Mutating an antibody Fv against the ribonuclease P protein component

The target was the ribonuclease P protein component from unclassified candidate division Zixibacteria.

Target sequence: MKDESLPKLLILKSKKEFEEVFEKGSRKSSGNLTIYCYTSNQPGIKFGFLADKRIKKSVSRNKLKRWLREIVRKNKEKFSSGQKTIFFAKKEALDKTYWDLYADFEKLFE

Starting heavy and light chains, each numbered sequentially: VH: QVQLQESGPGLVKPSETLSLTCTVSGGSVSNTALEWGWIRQPPGKGLEWIGSIYYGESPSYNPSLKSRVTISVDTSKNQFSLKMNSMTAADTAVYYCARAQPLIVVGPELEFTMTFVYWGQGTLVTVSS VL: QSALTQPPSVSGAPGQRVAISCTGSSATISDDNYVHWYQQLPRTAPKLLIYGNDQRYSGVPDRFSGSQSGTSASLVITGLQPEDEADYFCQSWDSDLDAKVFGTGTKVTVL

Predicted starting complex, target first:
């Protein structure tokens, strides 16, 4: 069975790509999750994943980012062409479950 | 290009209220990813953060000033404002508006920090009888 | 009293190295936050120089560098130039006050 991660084409990778979303986009927060979203004229959807620096262990930060990737992968239909979305796991997410993050995701996309 | 310009009175009498506005061009005050701040500098002295606001959220204030400061946003004019009550001679300063934005910190992992990148020219406010 | 202390002034001849310290506490400078540095040329607004402890902002010459260790941060200028004569301020977030705080400021004089 192949890893069910998001295709690499759909991932924001560069400093410039992240900064475009921050500079031109908007922010929403719910509980343990903040999203930044910018809709451009260019077709396609892109995603970025970050975790709060105050989560000291890299294993914990990587786990949260992995959970967010999985949530997004299962919900790609909620995104429209041109959208670039950064998902930020807040420090409060450290002690939470995948399903707590999923609930926050659902609130942000109601 | 983003530009910020402070406007308001240059002279305020003791005990009166200061009202300043910052007009934003080349960008939008309603961009919720950005932080809109007020910073002051007494003549010949250092910088003091007064407070900041994200559009649609409650402002954050310097605890030493919180009781007499209000920051607000007016999207129709693309402005944000500072109101400071009970002015005294100690409040004489150059007042700056500024925009903070997330900047990416390069390292083993991508991180970001909110940093004041764009500043207005500043406006001198003198408190004198 | 400011939570971030800097020397009031430092000086150097053109080409020399100067360093500006920014001394805080575990509440103002730690592994959990970032220190930023601003340059203020005479009679102008502050300008972002260094962010995130050691990242140069766009257009900032390589002779400027920043670092953080323990509860202190440092801005170093190598190859000092006449146009570097300015005031320099560090800035961080104070976790006890939930407030942004600026350092006391350092005037750099080029001899």
């Amino acid at each position: 069975m192949k890893d069910e991660s998001l295709p690499k084409l759909l991932i924001l990778k560069s400093k410039k790509e992240f900064e475009e979303v921050f500079e031109k986009g908007s922010r929403k927060s719910s509980g343990n999750l903040t999203i930044y979203c910018y809709t451009s004229n260019q077709p396609g959807i892109k995603f970025g994943f970050l975790a709060d620096k105050r989560i000291k262990k890299s294993v914990s930060r990587n786990k949260l980012k992995r959970w967010l990737r999985e949530i997004v992968r299962k919900n790609k239909e909620k995104f429209s062409s041109g959208q670039k979305t950064i998902f930020f796991a807040k420090k409060e997410a450290l002690d939470k479950t995948y399903w707590d993050l999923y609930a926050d995701f659902e609130k942000l996309f109601e | 290009q983003v530009q910020l310009q402070e406007s308001g009175p240059g002279l305020v009498k003791p005990s009166e209220t200061l009202s300043l506005t910052c007009t934003v061009s080349g960008g939008s005050v309603s961009n919720t990813a950005l932080e809109w701040g007020w910073i002051r500098q007494p003549p010949g002295k250092g910088l003091e953060w007064i407070g900041s606001i994200y559009y649609g959220e409650s402002p954050s204030y310097n605890p030493s000033l919180k009781s007499r400061v209000t920051i607000s946003v007016d999207t129709s004019k693309n402005q944000f404002s500072l109101k400071m009550n009970s002015m005294t001679a100690a409040d004489t300063a150059v007042y700056y508006c500024a925009r903070a934005q997330p900047l990416i910190v390069v390292g083993p992992e991508l991180e970001f920090t909110m940093t004041f990148v764009y500043w207005g020219q500043g406006t001198l406010v003198t408190v004198s009888s | 009293q400011s939570a971030l202390t800097q020397p009031p002034s430092v000086s150097g001849a053109p080409g020399q190295r100067v360093a500006i310290s920014c001394t805080g506490s575990s509440a103002t400078i730690s592994d959990d936050n970032y220190v930023h540095w601003y340059q203020q040329l005479p009679r102008t607004a502050p300008k972002l120089l260094i962010y995130g402890n050691d990242q140069r902002y766009s257009g900032v010459p390589d002779r400027f560098s920043g670092s953080q260790s323990g509860t202190s941060a440092s801005l170093v200028i190598t190859g000092l130039q006449p146009e570097d004569e300015a005031d320099y301020f560090c800035q961080s977030w104070d976790s006890d006050l939930d407030a942004k705080v600026f350092g006391t400021g350092t005037k750099v004089t080029v001899l």

All structures and outcomes here came from predictions of the interface, not from measurements.

Round 1. Heavy T32I and heavy I104K were tried together. T32, in CDR-H1, lay against target R27 and hydrogen-bonded to its backbone, while I104, in CDR-H3, rested on target K15, F18 and F22. Computed binding went down sharply, and the starting design remained the current lead. No reliable pose emerged, and the pairing left each mutation's share unclear.

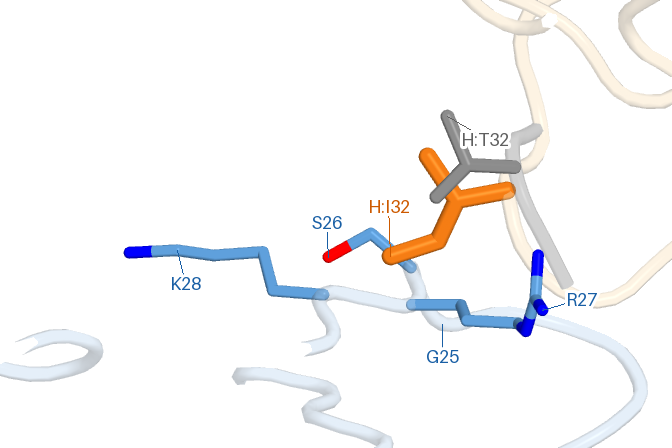
Heavy T32I overlaid on the earlier pose near target G25 to K28, with the old side chain gray, the new one orange and target residues blue. The close-ups each come from a single predicted structure, whose polar contacts are dashed; a bond that most other predictions lack is treated as absent in the text.

Round 2. Heavy I104K was tested alone, replacing the isoleucine that met the target helix at K15, F18 and F22. It came out far behind in the prediction, with no dependable pose. Lysine probably put a positive charge against two aromatic rings and beside K15, which could have accounted for round 1 too.

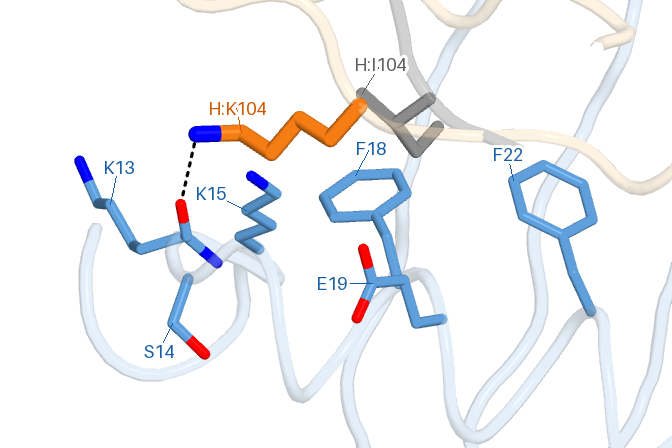
Heavy I104K with target K15, F18, E19 and F22.

Round 3. Heavy L34Y changed a CDR-H1 leucine that only grazed target F22 and E23, and heavy E57Q changed the CDR-H2 glutamate salt-bridged to target R27. The pair was computed to be strongly unfavorable, and the antibody could not be placed with confidence. Tyrosine's bulk, the lost charge pair or both may have been responsible.

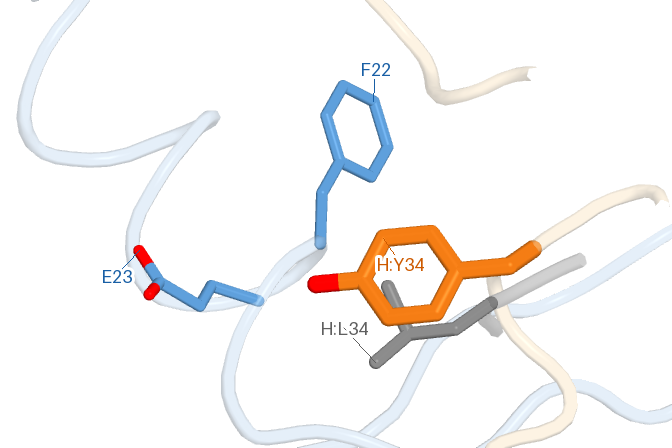
Heavy L34Y with target F22 and E23.

Round 4. Heavy P102Y and heavy I104D altered two CDR-H3 residues that touched target F22, with I104 also reaching K15 and F18. Computed binding fell steeply, leaving the pose uncertain. Aspartate, like lysine, would have brought charge to a largely nonpolar patch, although the tyrosine's effect could not be separated.

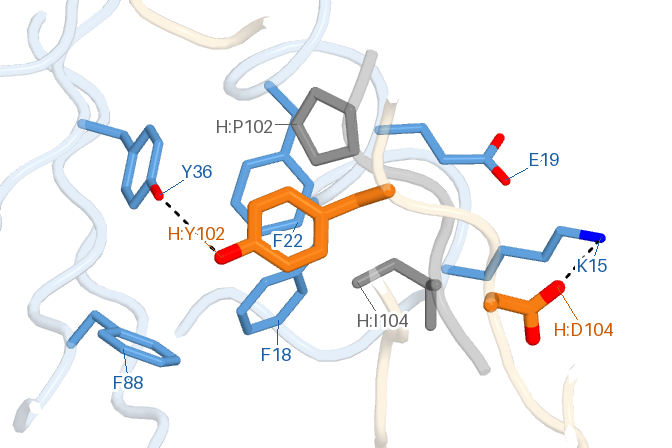
Heavy P102Y and I104D with target K15, F18, E19, F22, Y36 and F88.

Round 5. Light Y51R replaced a framework tyrosine that hydrogen-bonded to target K15. The variant finished well behind the current lead in the prediction and gave no trustworthy pose. Tyrosine's hydroxyl can accept a hydrogen bond from lysine, whereas arginine would more likely have repelled it.

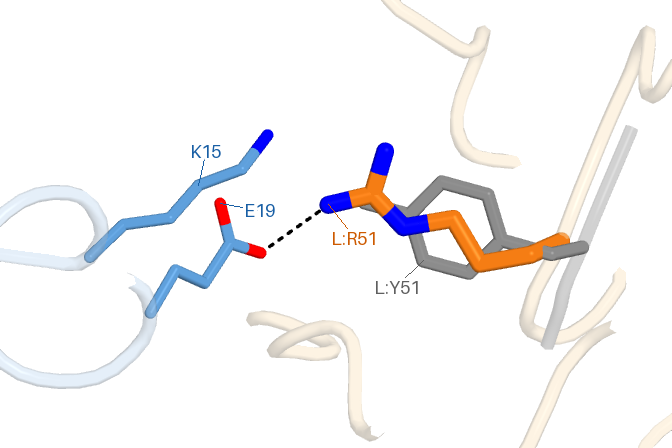
Light Y51R with target K15 and E19.

Round 6. Light Y34R exchanged the CDR-L1 tyrosine that lay against target K53. This was computed to be highly unfavorable, and no convincing complex formed in the model. An aromatic ring can cradle a lysine side chain, while arginine probably added unwelcome positive charge beside the basic loop holding K53, R54 and K56.

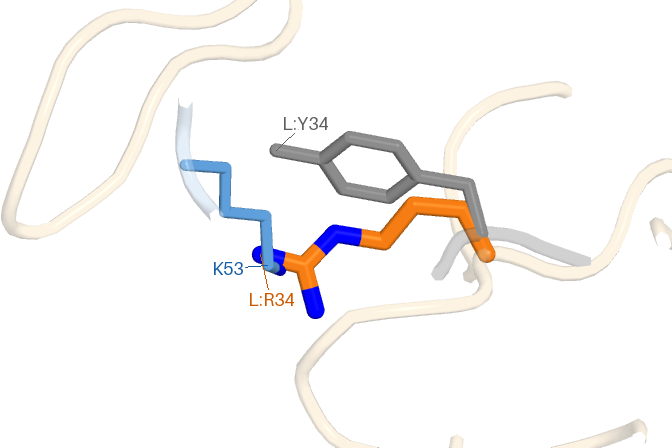
Light Y34R overlaid on the earlier pose beside target K53.

Round 7. Heavy T32Q was combined with light Y34D, changing the threonine bonded to the target R27 backbone and the tyrosine against target K53. Computed binding went down. Q32 hydrogen-bonded to target S29 instead, D34 formed a salt bridge with K53, and the pose shifted. Heavy V106 gained contact with target K15 and heavy E111 paired with K65, but heavy N31, E109 and F112 lost their links to target E23, R61 and Y36, respectively. The new contacts apparently did not repay those losses.

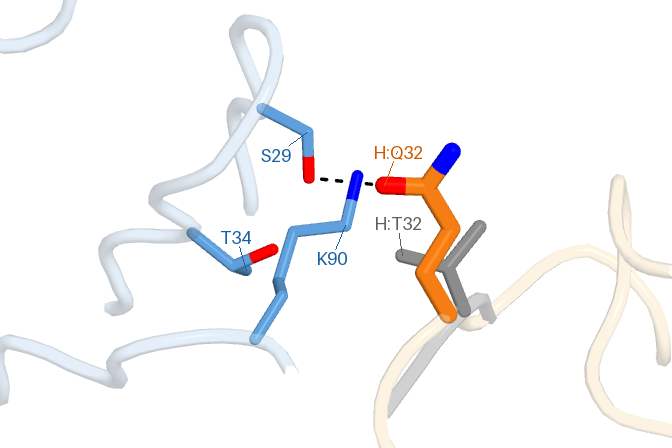
Heavy T32Q with target S29, T34 and K90, the old binder overlaid on the new pose.

Round 8. Light N33K replaced a CDR-L1 asparagine that just brushed target K53. It came out behind in the prediction. The lysine hardly reached K53 either, while new bonds appeared from heavy I104 to target E19 and from heavy E111 and light D31 to K53. These contacts did not explain the decline, though extra positive charge near the basic loop might have.

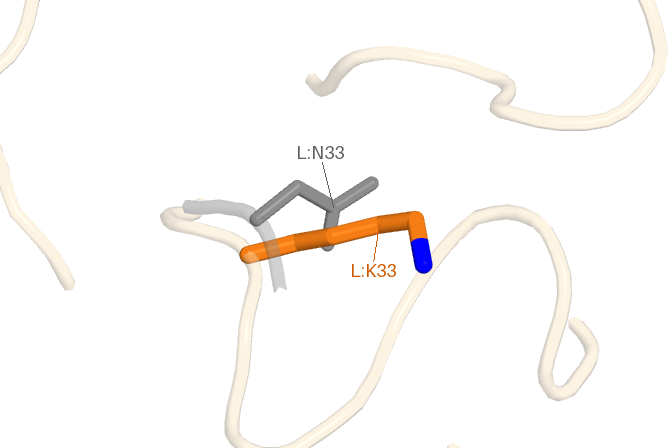
Light N33K, with no target residue close enough to draw.

Round 9. Heavy P102L replaced the CDR-H3 proline resting on target F22. Computed binding went up, and this variant became the current lead. Leucine kept F22 and reached Y36 on a target strand. Heavy I104 gained packing and a backbone hydrogen bond with target E19, and light D31 a backbone hydrogen bond with K53. The longer nonpolar side chain probably filled the space by the two rings more fully.

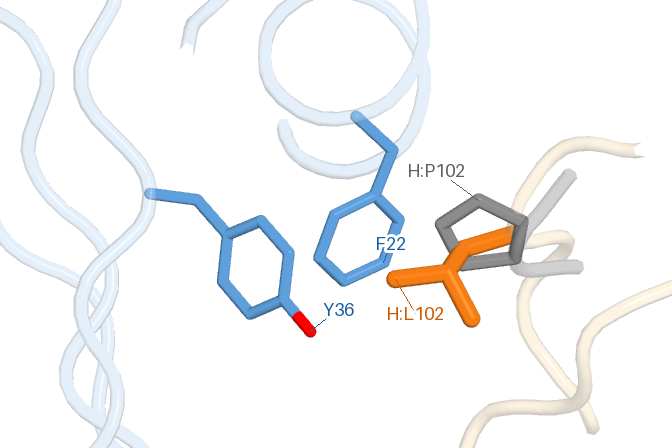
Heavy P102L with target F22 and Y36.

Round 10. Heavy Q101Y, at a CDR-H3 glutamine that skimmed target E23, was paired with light Y34D, at the tyrosine against target K53. Together they were computed to be very unfavorable, with no credible pose. Both variants carrying Y34D had lost ground, hinting that the ring mattered, but that mutation was never isolated.

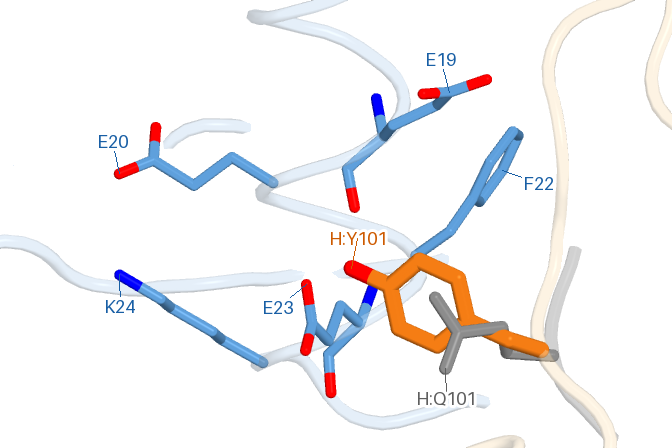
Heavy Q101Y overlaid on the earlier pose near target E19, F22 and E23.

Round 11. Heavy A33Q enlarged a CDR-H1 alanine that sat against target S26 and Y36 in the current lead. The prediction put it far behind and could not settle on a pose. Alanine's single methyl group probably fitted a gap too tight for a long, polar glutamine.

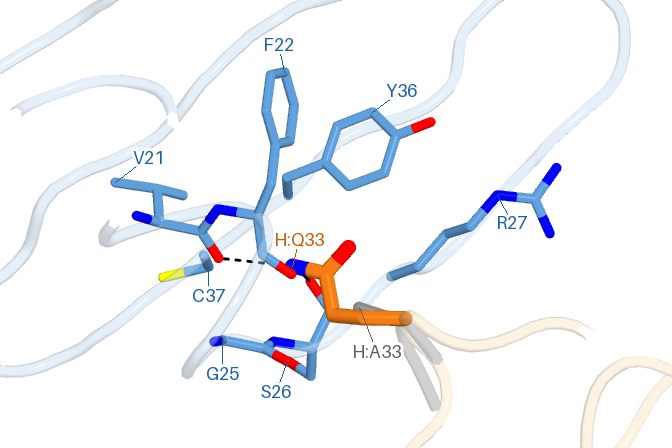
Heavy A33Q with target F22, S26, R27 and Y36.

Round 12. Heavy R99Y replaced a CDR-H3 arginine that formed a salt bridge with target E23 in the current lead. Computed binding dropped a long way, and the pose became unreliable. Neutral tyrosine could not supply that charge pair, suggesting that this acidic spot on an otherwise rather basic surface suited a positive partner.

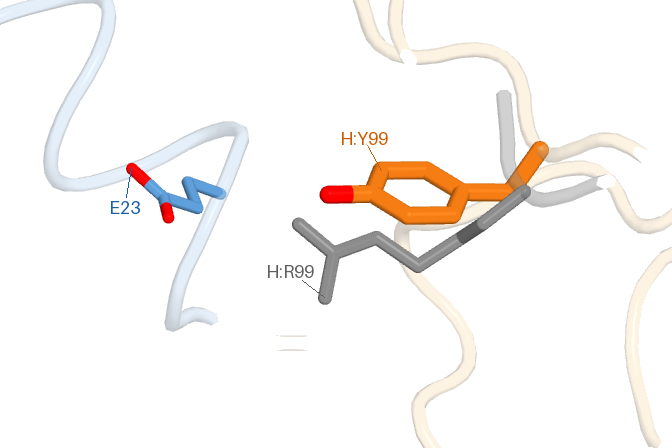
Heavy R99Y with target E23.

Round 13. Heavy L102I swapped the leucine against target F22 and Y36 for its isomer. The swap was computed to be unfavorable. Isoleucine touched both rings too, and heavy E111 gained a salt bridge with target K53, so the contacts offered no clear explanation. Branching closer to the backbone may have fitted less well.

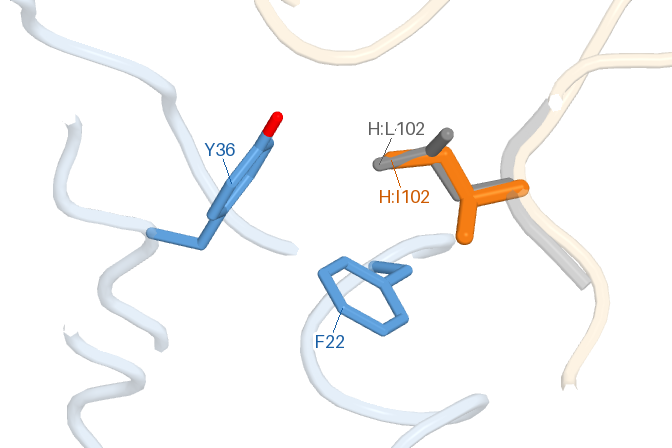
Heavy L102I with target F22 and Y36.

Round 14. Heavy I104L changed the isoleucine that covered target K15, F18, E19 and F22 and bonded to E19 through its backbone. It came out behind in the prediction. Leucine kept all of these except F22. Heavy E111 gained a salt bridge with target K53, but light D31 and N33 lost backbone hydrogen bonds to K56 and K53, respectively. Shape, as well as nonpolar character, seemed to matter here.

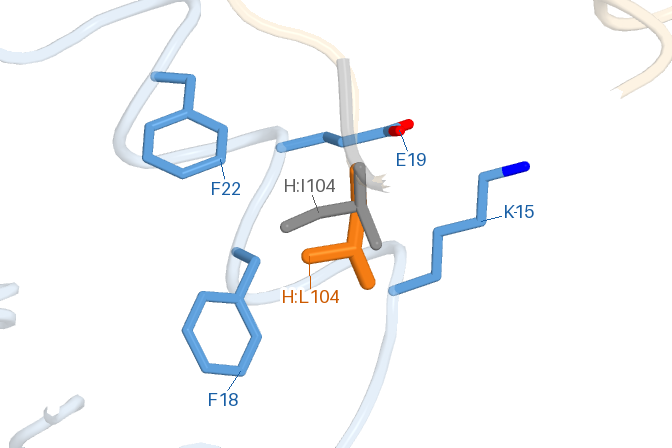
Heavy I104L with target K15, F18, E19 and F22.

Round 15. Heavy E111H replaced a CDR-H3 glutamate that leaned on target K53 without forming a salt bridge in the current lead. Computed binding went up markedly, making this the current lead, with P102L retained. Histidine kept the K53 contact and hydrogen-bonded to the backbone of target A51. Heavy E109 also packed against target R61, and light D31 gained a salt bridge with K56. Histidine can donate a hydrogen bond to a backbone carbonyl, which charged glutamate cannot, and this may have anchored the loop.

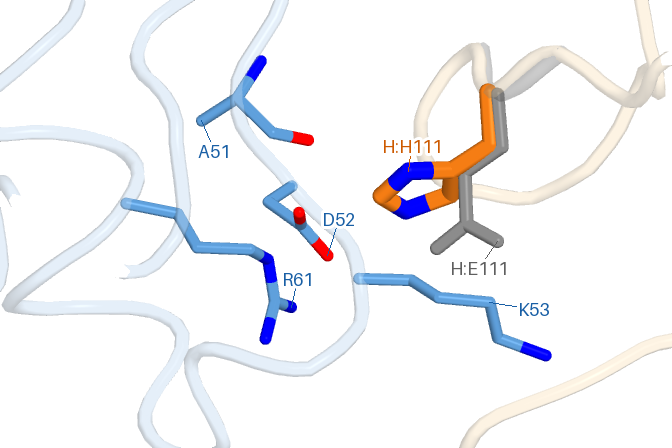
Heavy E111H with target A51, D52, K53 and R61.

Round 16. Heavy L110F and heavy F112P were made together in CDR-H3, where L110 touched target F18 and F112 touched F22, L50 and F88. The pair came out ahead in the prediction and was kept. F110 spread across target S14, K15 and F18, while P112 retained all three of its predecessor's partners. A broader ring and a stiffer loop could each have helped, but neither mutation was tested alone.

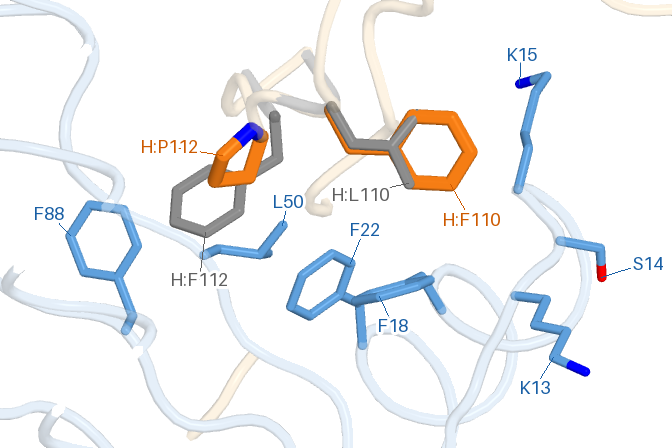
Heavy L110F and F112P with target S14, K15, F18, F22, L50 and F88.

The best design overall carried heavy P102L, L110F, E111H and F112P. It came out far ahead of the start in the prediction, with a confidently modelled interface.

Final design: VH: QVQLQESGPGLVKPSETLSLTCTVSGGSVSNTALEWGWIRQPPGKGLEWIGSIYYGESPSYNPSLKSRVTISVDTSKNQFSLKMNSMTAADTAVYYCARAQLLIVVGPEFHPTMTFVYWGQGTLVTVSS VL: QSALTQPPSVSGAPGQRVAISCTGSSATISDDNYVHWYQQLPRTAPKLLIYGNDQRYSGVPDRFSGSQSGTSASLVITGLQPEDEADYFCQSWDSDLDAKVFGTGTKVTVL

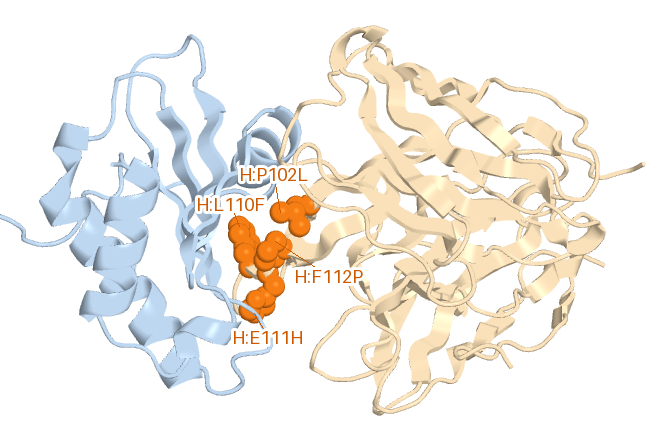
The final complex, with the target pale blue, the binder pale orange and side chains that differ from the start as orange spheres.

The predictions favored nonpolar CDR-H3 side chains over target F18, F22, Y36, L50 and F88: leucine at heavy 102, isoleucine at heavy 104, and phenylalanine at heavy 110 together with proline at heavy 112. Next to these, they favored a small alanine at heavy 33 and a histidine at heavy 111 that could bond to the target A51 backbone.

Around that core, the predictions favored keeping heavy R99 opposite target E23, light Y34 against K53 and light Y51 bonded to K15. The best model also retained heavy T32 and E57 at target R27, heavy E109 at R61 and K65, and light D32 at R54 and K56, though none was mutated alone. The predictions argued against charge at heavy 104, a long side chain at heavy 33, positive residues at light 33, 34 or 51, and treating leucine and isoleucine as interchangeable.